Substitutions in a minibinder directed at ribosomal protein bL25

The site on large ribosomal subunit protein bL25 posed a mixed chemical problem. Exposed tyrosine, proline and leucine side chains lay among charges of both signs, so a binder had to cover nonpolar surface while accommodating acidic and basic neighbours.

Target sequence: MKHLQISAKKREDFGKKHSSAVRREESVPVVVYGGGEETVHASLNTTDLRNLIYSPHSYIVELDIEGKKEMCVMREVQYHPVTDAPLHIDFFRVIPGKPVVIDLPVELYGNAEGVKVGGKLALAKRKLRVTALEENLPDAIRIDVSALELGKSIFVGDLNFENITFLTPATTAVCAVKMTRAARGAQAAAAAATGKKK

Starting binder, 77 residues: SEERREEERRYAEELVEYYRDELRRILKSGYYGLSEEEIDEAMDEYERRTEDAVRKGKSPRRIMLIYEEVLDKALSQ

In silico complex, binder last:
């Protein structure tokens, strides 16, 4: 699992005035919660935040809050509706021995059977929500599509990953090999040659 | 400040390049069976929309959203 270390400053004042002052100093107010511990309020420098919020990767974030380390995952970013500036970030604690909930990117690989006969591979979900112990979290959900036939889909319910539970509903399509005009023609020709019907 | 705005514009331009390379890599991977014409259409849309966004001083978030929208459109067809 990819990790990202970010330095943060602890906050003691939470009011509207304080939050506005933090943003004027090019920092973003954040909270760290969960794990049965008290909520911690901190701030992050906007420059340090860029690699987290504008990345396609998923991270376990190590927040160094004035010498105290908090392992967490980003849950939500609030953006200003006009300027798109980050206004506030929610982090949820990662506790050793407890499952982590995180969205992981999907990576497809292999030469699908359906593509070999003229079908087109389509990706329906770019990320899947999972829960697992941190030690069992991969950087991405890698799916071998080699056996995927023309006109068929892989659903979340078809996935079997050791020590990973999918929270994205089992009926959700992840990828499919779509029929093209050429593939329909080839299938029809093959059926005619063997005496099979569509 | 003026210097801060110029630094943000520079970062946005760097992000445009990063996501251009990522978009091209995914679309040209061969796994999705896109034609050269379909890839060119997606890359052209990305270039047009990101150039407009940078010219208008839009945020780095806008660049990321353009990338996601163009990619989603290309991979859902």

All structures and binding effects described here came from computation, and none was measured.

In the starting model, the binder's first helix lay against target Glu26, Arg50, Tyr54 and Pro56, and a binder loop reached target Leu108, Tyr109 and Leu121. The third helix met target Tyr54, Tyr79, Asp84, Leu123 and Arg126. Each mutant was built on and compared with the current lead, initially the starting binder.

(1) With Y19H and R61W, association with the target was predicted to deteriorate. In the first helix, binder Tyr19 had hydrogen-bonded to the backbone of target Tyr54 and touched Pro56. In the third, binder Arg61 had rested on target Tyr79 and formed a salt bridge with Asp84, which tryptophan cannot do. The mutant could not be placed reliably, leaving its new contacts unknown, and was discarded.

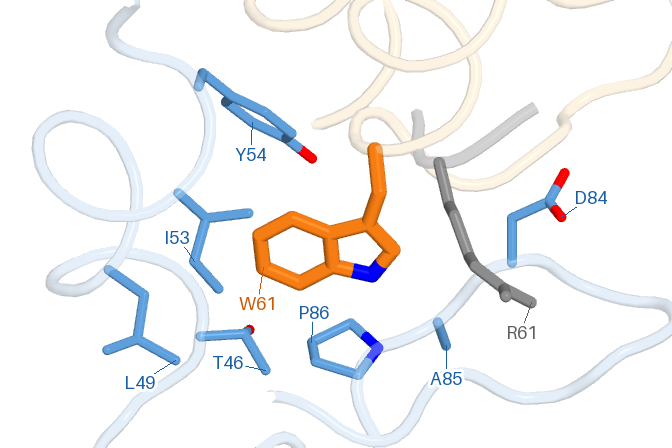
R61W near target Ile53, Tyr54 and Asp84, with the old side chain in gray, the new one in orange and target residues in blue. The close-ups each come from a single predicted structure, whose polar contacts are dashed; the text follows the consensus of the predictions, so the two can differ.

(2) When edited by Y11D and P60Y, the binder was expected to bind less strongly. Binder Tyr11, in the first helix, and Pro60, at the start of the third, had both contacted target Tyr54, with Tyr11 also covering Arg50. No dependable pose emerged. Placing a charge and a bulky ring beside the target tyrosine may have disrupted its packing, and neither substitution was kept.

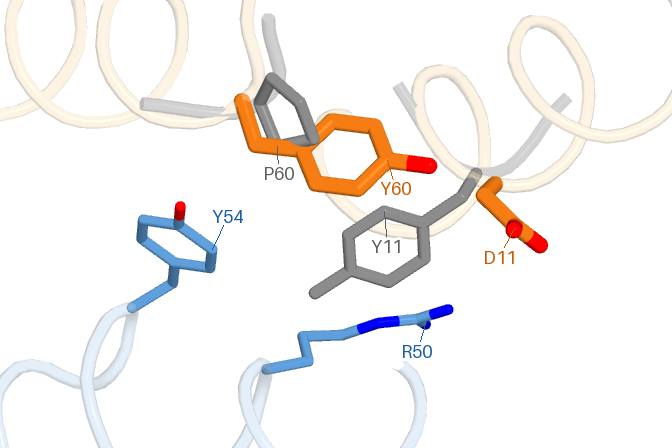
Y11D and P60Y beside target Arg50 and Tyr54.

(3) For a binder carrying R4S, E8L and Y31W, predicted affinity fell. Serine removed the first-helix arginine that had paired with target Glu26, leucine replaced a glutamate that only grazed target Arg50, and tryptophan enlarged the loop residue lying on target Tyr109. The modelled complex was too uncertain to show which change mattered, and the current lead stood.

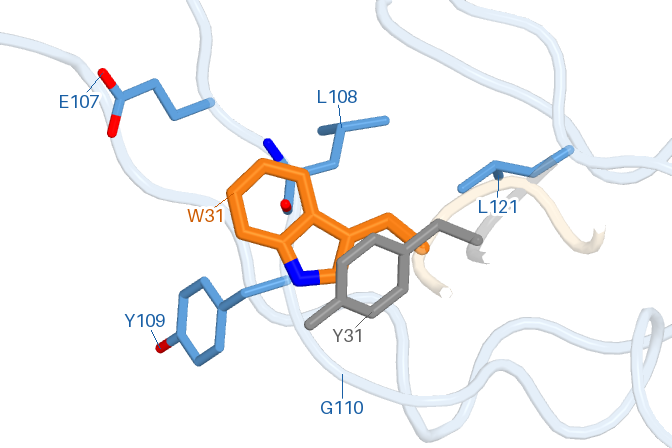
Y31W with target Leu108, Tyr109 and Leu121.

(4) Following Y31V and R61A, the binder was predicted to bind more tightly, and this mutant became the current lead. Binder Val31 contacted target Leu108 instead of Tyr109, and its neighbour Tyr32 gained a backbone-to-backbone hydrogen bond with target Leu121. The smaller side chain may have let the loop settle closer. Binder Ala61 gave up the salt bridge but touched target Tyr54, Tyr79 and Asp84, while binder Ser59 moved its hydrogen bond to the Asp84 backbone.

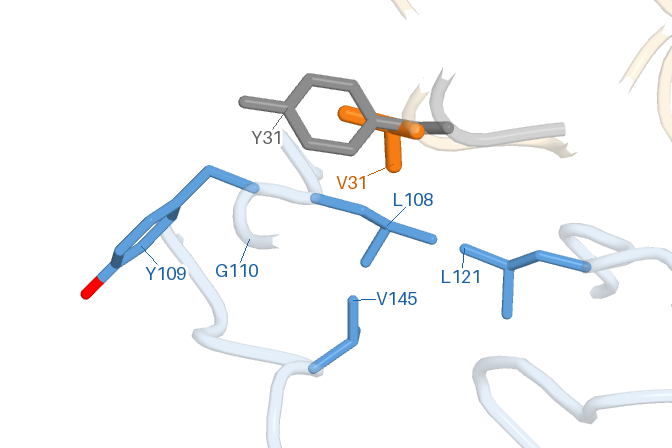
Y31V with target Leu108, Tyr109 and Leu121.

(5) Following Y11T and L75Q, the target was bound about as well as by the current lead, according to the prediction. Binder Thr11 still touched target Arg50 and Tyr54 but lacked the tyrosine's hydrogen bond to the Arg50 backbone. Near the end of the third helix, Gln75 lost the leucine's packing and backbone hydrogen bond with target Leu123. Binder Glu14 replaced Glu7 as the partner of target Arg50, and a new hydrogen bond between binder Glu68 and target Arg126 may have offset the losses. The mutant was not adopted.

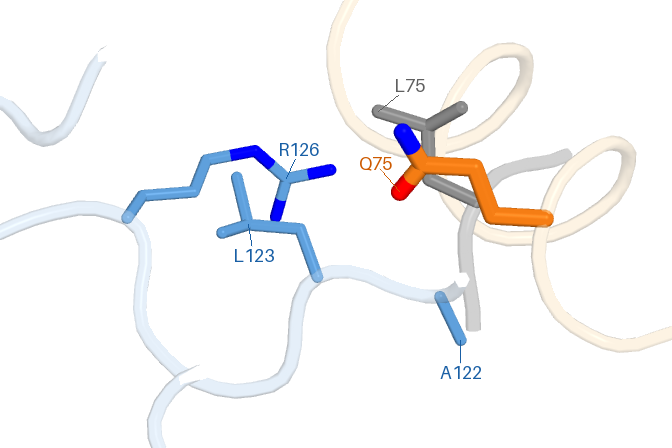
L75Q near target Ala122, Leu123 and Arg126.

(6) The predicted effect of Y11A and A74G was weaker binding. Binder Ala11 still touched target Arg50 but lost the hydrogen bond there and the contact with Tyr54, and the salt bridge from binder Glu7 to Arg50 disappeared. Binder Ser76 gained a backbone hydrogen bond to target Lys178. Position 74 had no steady target contact before or after, although glycine could have loosened the third helix. The current lead was retained.

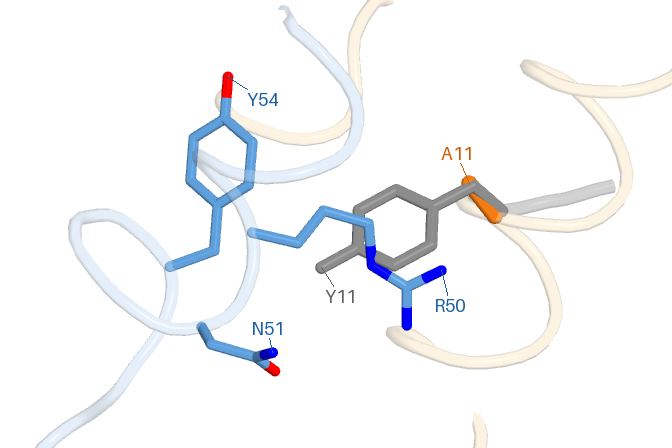
Y11A near target Arg50, Asn51 and Tyr54.

(7) With Y11A and A61R, association appeared to improve in the model, and both substitutions were carried forward. Binder Ala11 again touched only target Arg50. The restored Arg61 kept the contacts with target Tyr54, Tyr79 and Asp84 and renewed the Asp84 salt bridge, while binder Ser59 returned to its original hydrogen bond with that residue. Since Y11A also occurred in mutant 6, the contrast probably reflected the recovered charge pair, the absence of Gly74, or both.

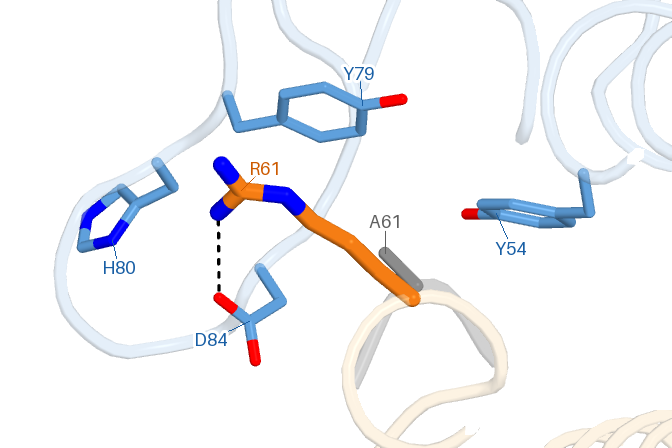
A61R among target Tyr54, Tyr79, His80 and Asp84.

(8) Edited by L15A and Q77E, the binder was predicted to bind far less strongly. In the first helix, binder Leu15 had packed against target Tyr54, whereas alanine made no steady contact. The terminal Glu77 formed a backbone hydrogen bond with target Lys120, which glutamine had only brushed. That gain at the chain end apparently did not repay the lost nonpolar cover, and the mutant was set aside.

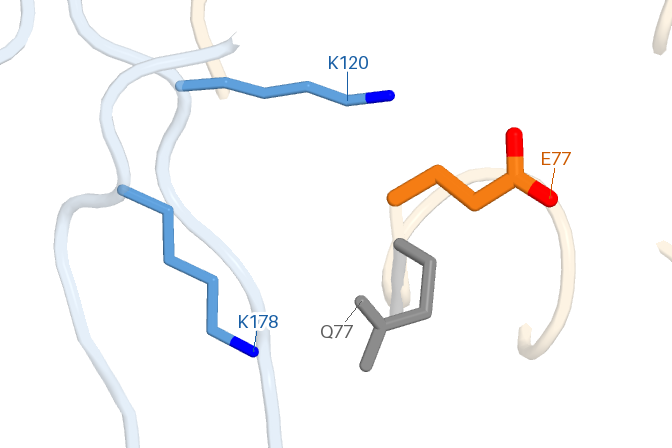
Q77E near target Lys120 and Lys178.

(9) When the binder carried A11V and E38R, its computed affinity fell. Binder Val11 reached target Tyr54 as well as Arg50, but Arg38, replacing a second-helix glutamate, brought a positive charge close to target Lys120. The backbone bond between binder Tyr32 and target Leu121 was also lost. Repulsion near the loop was a plausible cause, outweighing new polar contacts from the first helix to target Glu26 and Arg50. Neither substitution was retained.

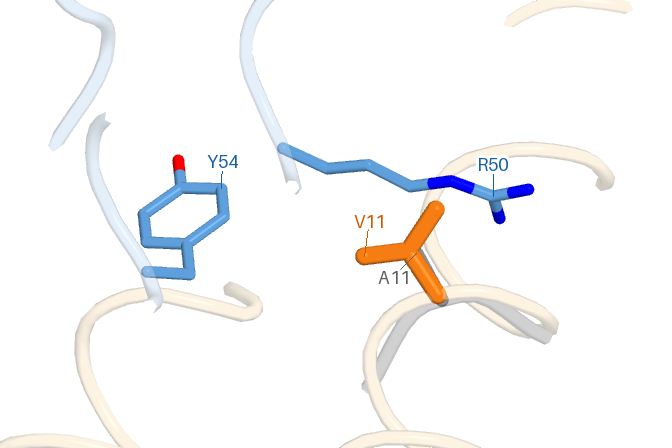
A11V beside target Arg50 and Tyr54.

(10) Following E7R and E68Y, the binder was expected to bind more tightly, and the mutant became the current lead. In the first helix, Glu7 had by then made only marginal contact with target Thr47 and Arg50, whereas Arg7 formed a salt bridge with target Glu26. In the third helix, Tyr68 gave up a salt bridge with target Arg126 but still packed against it, as aromatic rings often do with arginine. Binder Leu15 and Tyr18 took over from Ala11 against target Arg50. The substitutions' separate contributions were unresolved.

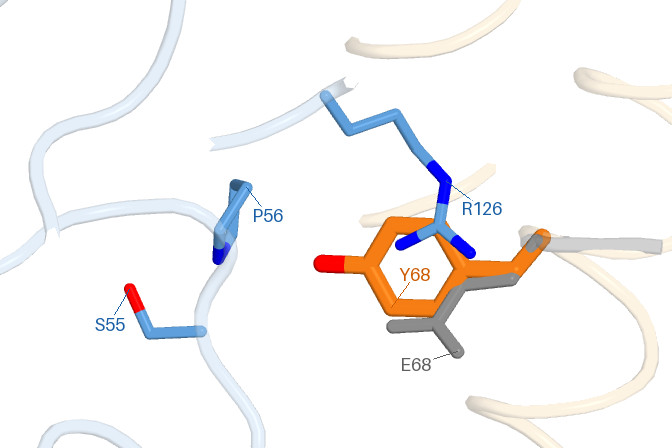
E68Y with target Ser55, Pro56 and Arg126.

(11) Following G33D and E38D, the target was predicted to be bound far worse than by the current lead, which was kept. Binder Asp33 set a carboxylate against nonpolar target Val115, where the loop glycine had hardly made contact. Binder Glu38 had been paired with target Lys120, and the shorter aspartate lost that salt bridge despite its matching charge. Binder Tyr32 also lost its backbone bond to target Leu121, and Leu75 its packing on target Leu123, suggesting wider displacement.

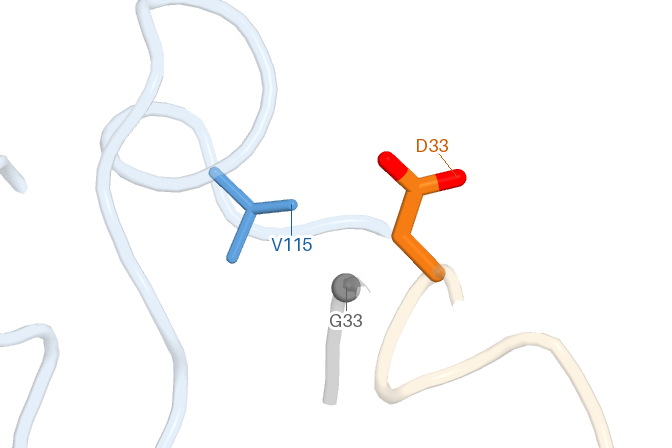
G33D next to target Val115.

(12) The computed effect of G33M and L75Y was much weaker binding. Binder Met33 packed against target Val115, and Tyr75 against target Ala122 and Leu123, though without the backbone bond to Leu123. Binder Tyr32 lost both its contact with target Leu108 and its backbone bond to Leu121. That bond had now vanished with either a charged or a nonpolar residue at position 33, suggesting that the loop needed glycine's small size or flexibility. The mutant was discarded.

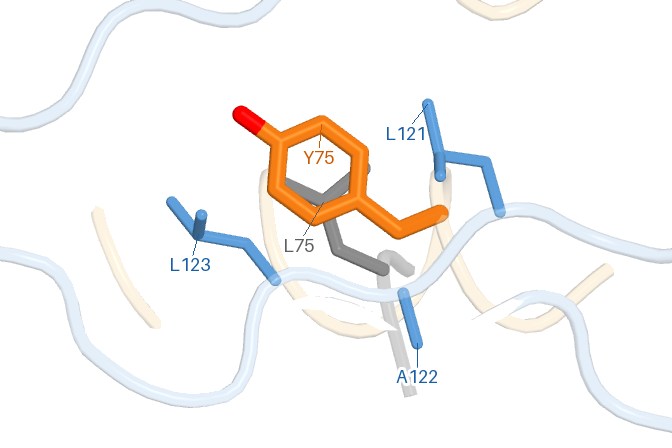
L75Y with target Leu121, Ala122 and Leu123.

(13) With Y32L and R62H, modelled association deteriorated sharply, and the current lead stood. Binder Tyr32 had packed against target Leu108 and Leu121, whereas Arg62, in the third helix, only grazed target Asp84. No reliable pose was obtained. Loss of the aromatic ring seemed the likelier cause, given its more extensive contacts, but it was not tested alone.

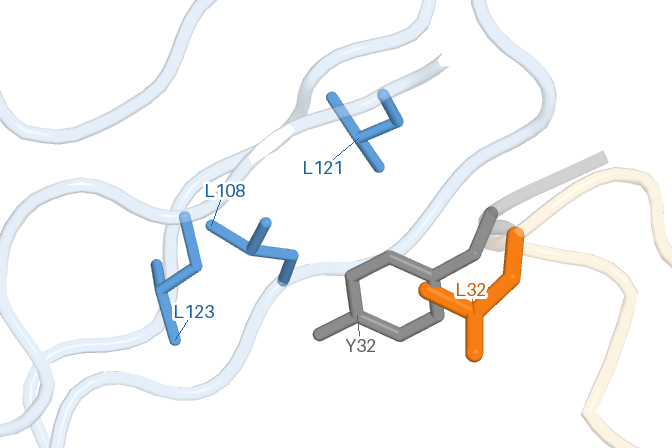
Y32L among target Leu108, Leu121 and Leu123.

(14) Once edited by R7I and P60V, the binder was predicted to bind much less strongly. Binder Ile7 lost the salt bridge with target Glu26 and made no steady contact. Binder Val60 still touched target Tyr54, so the contacts showed no clear defect there, although proline is better suited to starting a helix. Binder Tyr18 left target Arg50, and Glu14 paired with it. Neither substitution was kept.

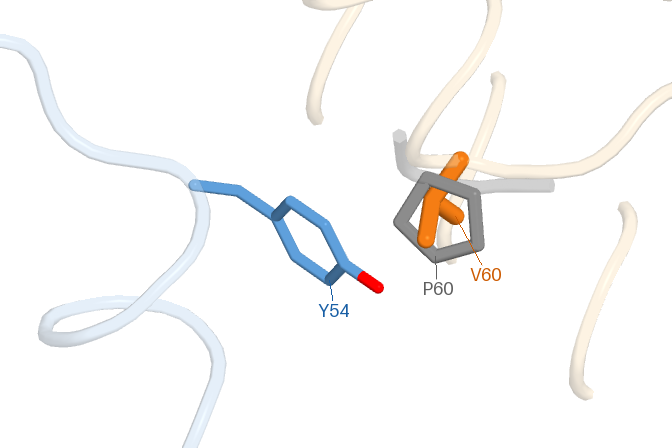
P60V beside target Tyr54.

(15) With the binder carrying Y18M, Y19F and M43R, predicted affinity rose, and the mutant became the current lead. Binder Met18 kept the contact with target Pro56 but gave up the tyrosine's packing on Arg50 and hydrogen bond to His57. Binder Phe19 packed against target Tyr54 instead of hydrogen-bonding to its backbone, and binder Glu22 gained contact with target Pro56. Nonpolar packing may have suited this patch better than hydroxyl groups did. Position 43, in the second helix, made no steady target contact, so any effect there went unexplained.

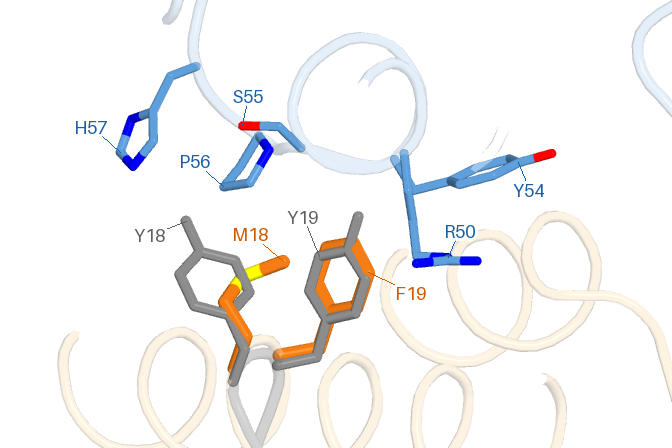
Y18M and Y19F with target Arg50, Tyr54, Pro56 and His57.

(16) Following F19Q, Y32V and D72F, the binder was expected to bind far less tightly than the current lead, and the mutant was dropped. The substitutions removed the binder ring on target Tyr54, the ring against target Leu108 and Leu121, and a third-helix salt bridge with target Arg126. No trustworthy pose remained. The result agreed with mutants 1 and 13 in suggesting a preference for phenylalanine or tyrosine at position 19 and tyrosine at 32, without isolating either.

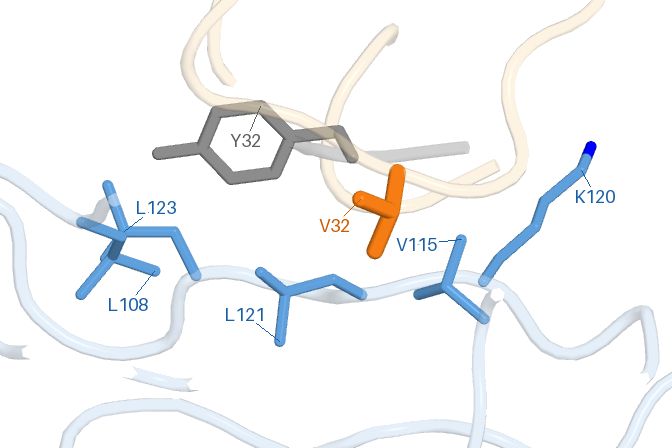
Y32V, superimposed on the earlier design's pose, with target Leu108, Val115, Lys120, Leu121 and Leu123.

The best design overall was mutant 15, which carried E7R, Y11A, Y18M, Y19F, Y31V, M43R and E68Y relative to the start. Its interface was modelled with confidence, and it was predicted to bind far better than the starting binder.

Final sequence: SEERRERERRAAEELVEMFRDELRRILKSGVYGLSEEEIDEARDEYERRTEDAVRKGKSPRRIMLIYYEVLDKALSQ

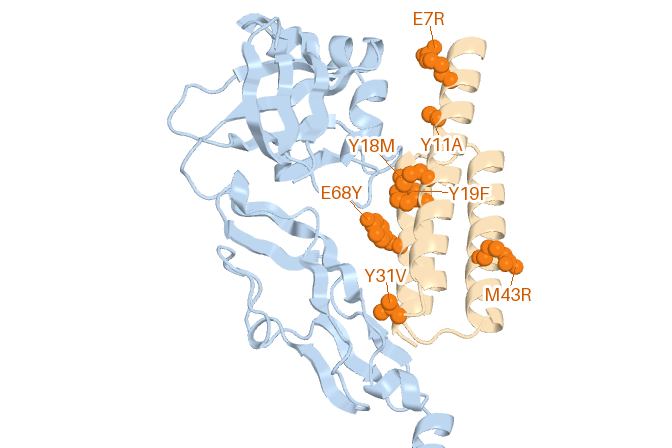
The whole final complex, with the target in pale blue, the binder in pale orange and side chains that differ from the start as orange spheres.

Although substitutions were always tested in groups, the predictions overall favored nonpolar cover of two target patches. Target Tyr54 and Pro56 were served by binder Leu15, Met18, Phe19, Pro60 and Met64, with a small residue sufficient at position 11. Target Leu108, Tyr109 and Leu121 were served by a loop with a compact Val31, an aromatic Tyr32 whose backbone bonded to Leu121, and Gly33. Binder Leu75 lay on target Leu123, though glutamine was tolerated in one combination.

Around these patches, the predictions favored complementary charges with enough reach. Binder Arg7 paired with target Glu26, Arg25 with target Glu107 and Arg61 with target Asp84, while binder Glu38 met target Lys120, and binder Asp72 and Tyr68 met target Arg126. The changes to avoid, on this evidence, were trimming binder Leu15, replacing Tyr32, Gly33 or Pro60, placing a polar residue at 19 or tryptophan at 31 or 61, removing the charge at 7, and shortening or reversing the acid facing target Lys120.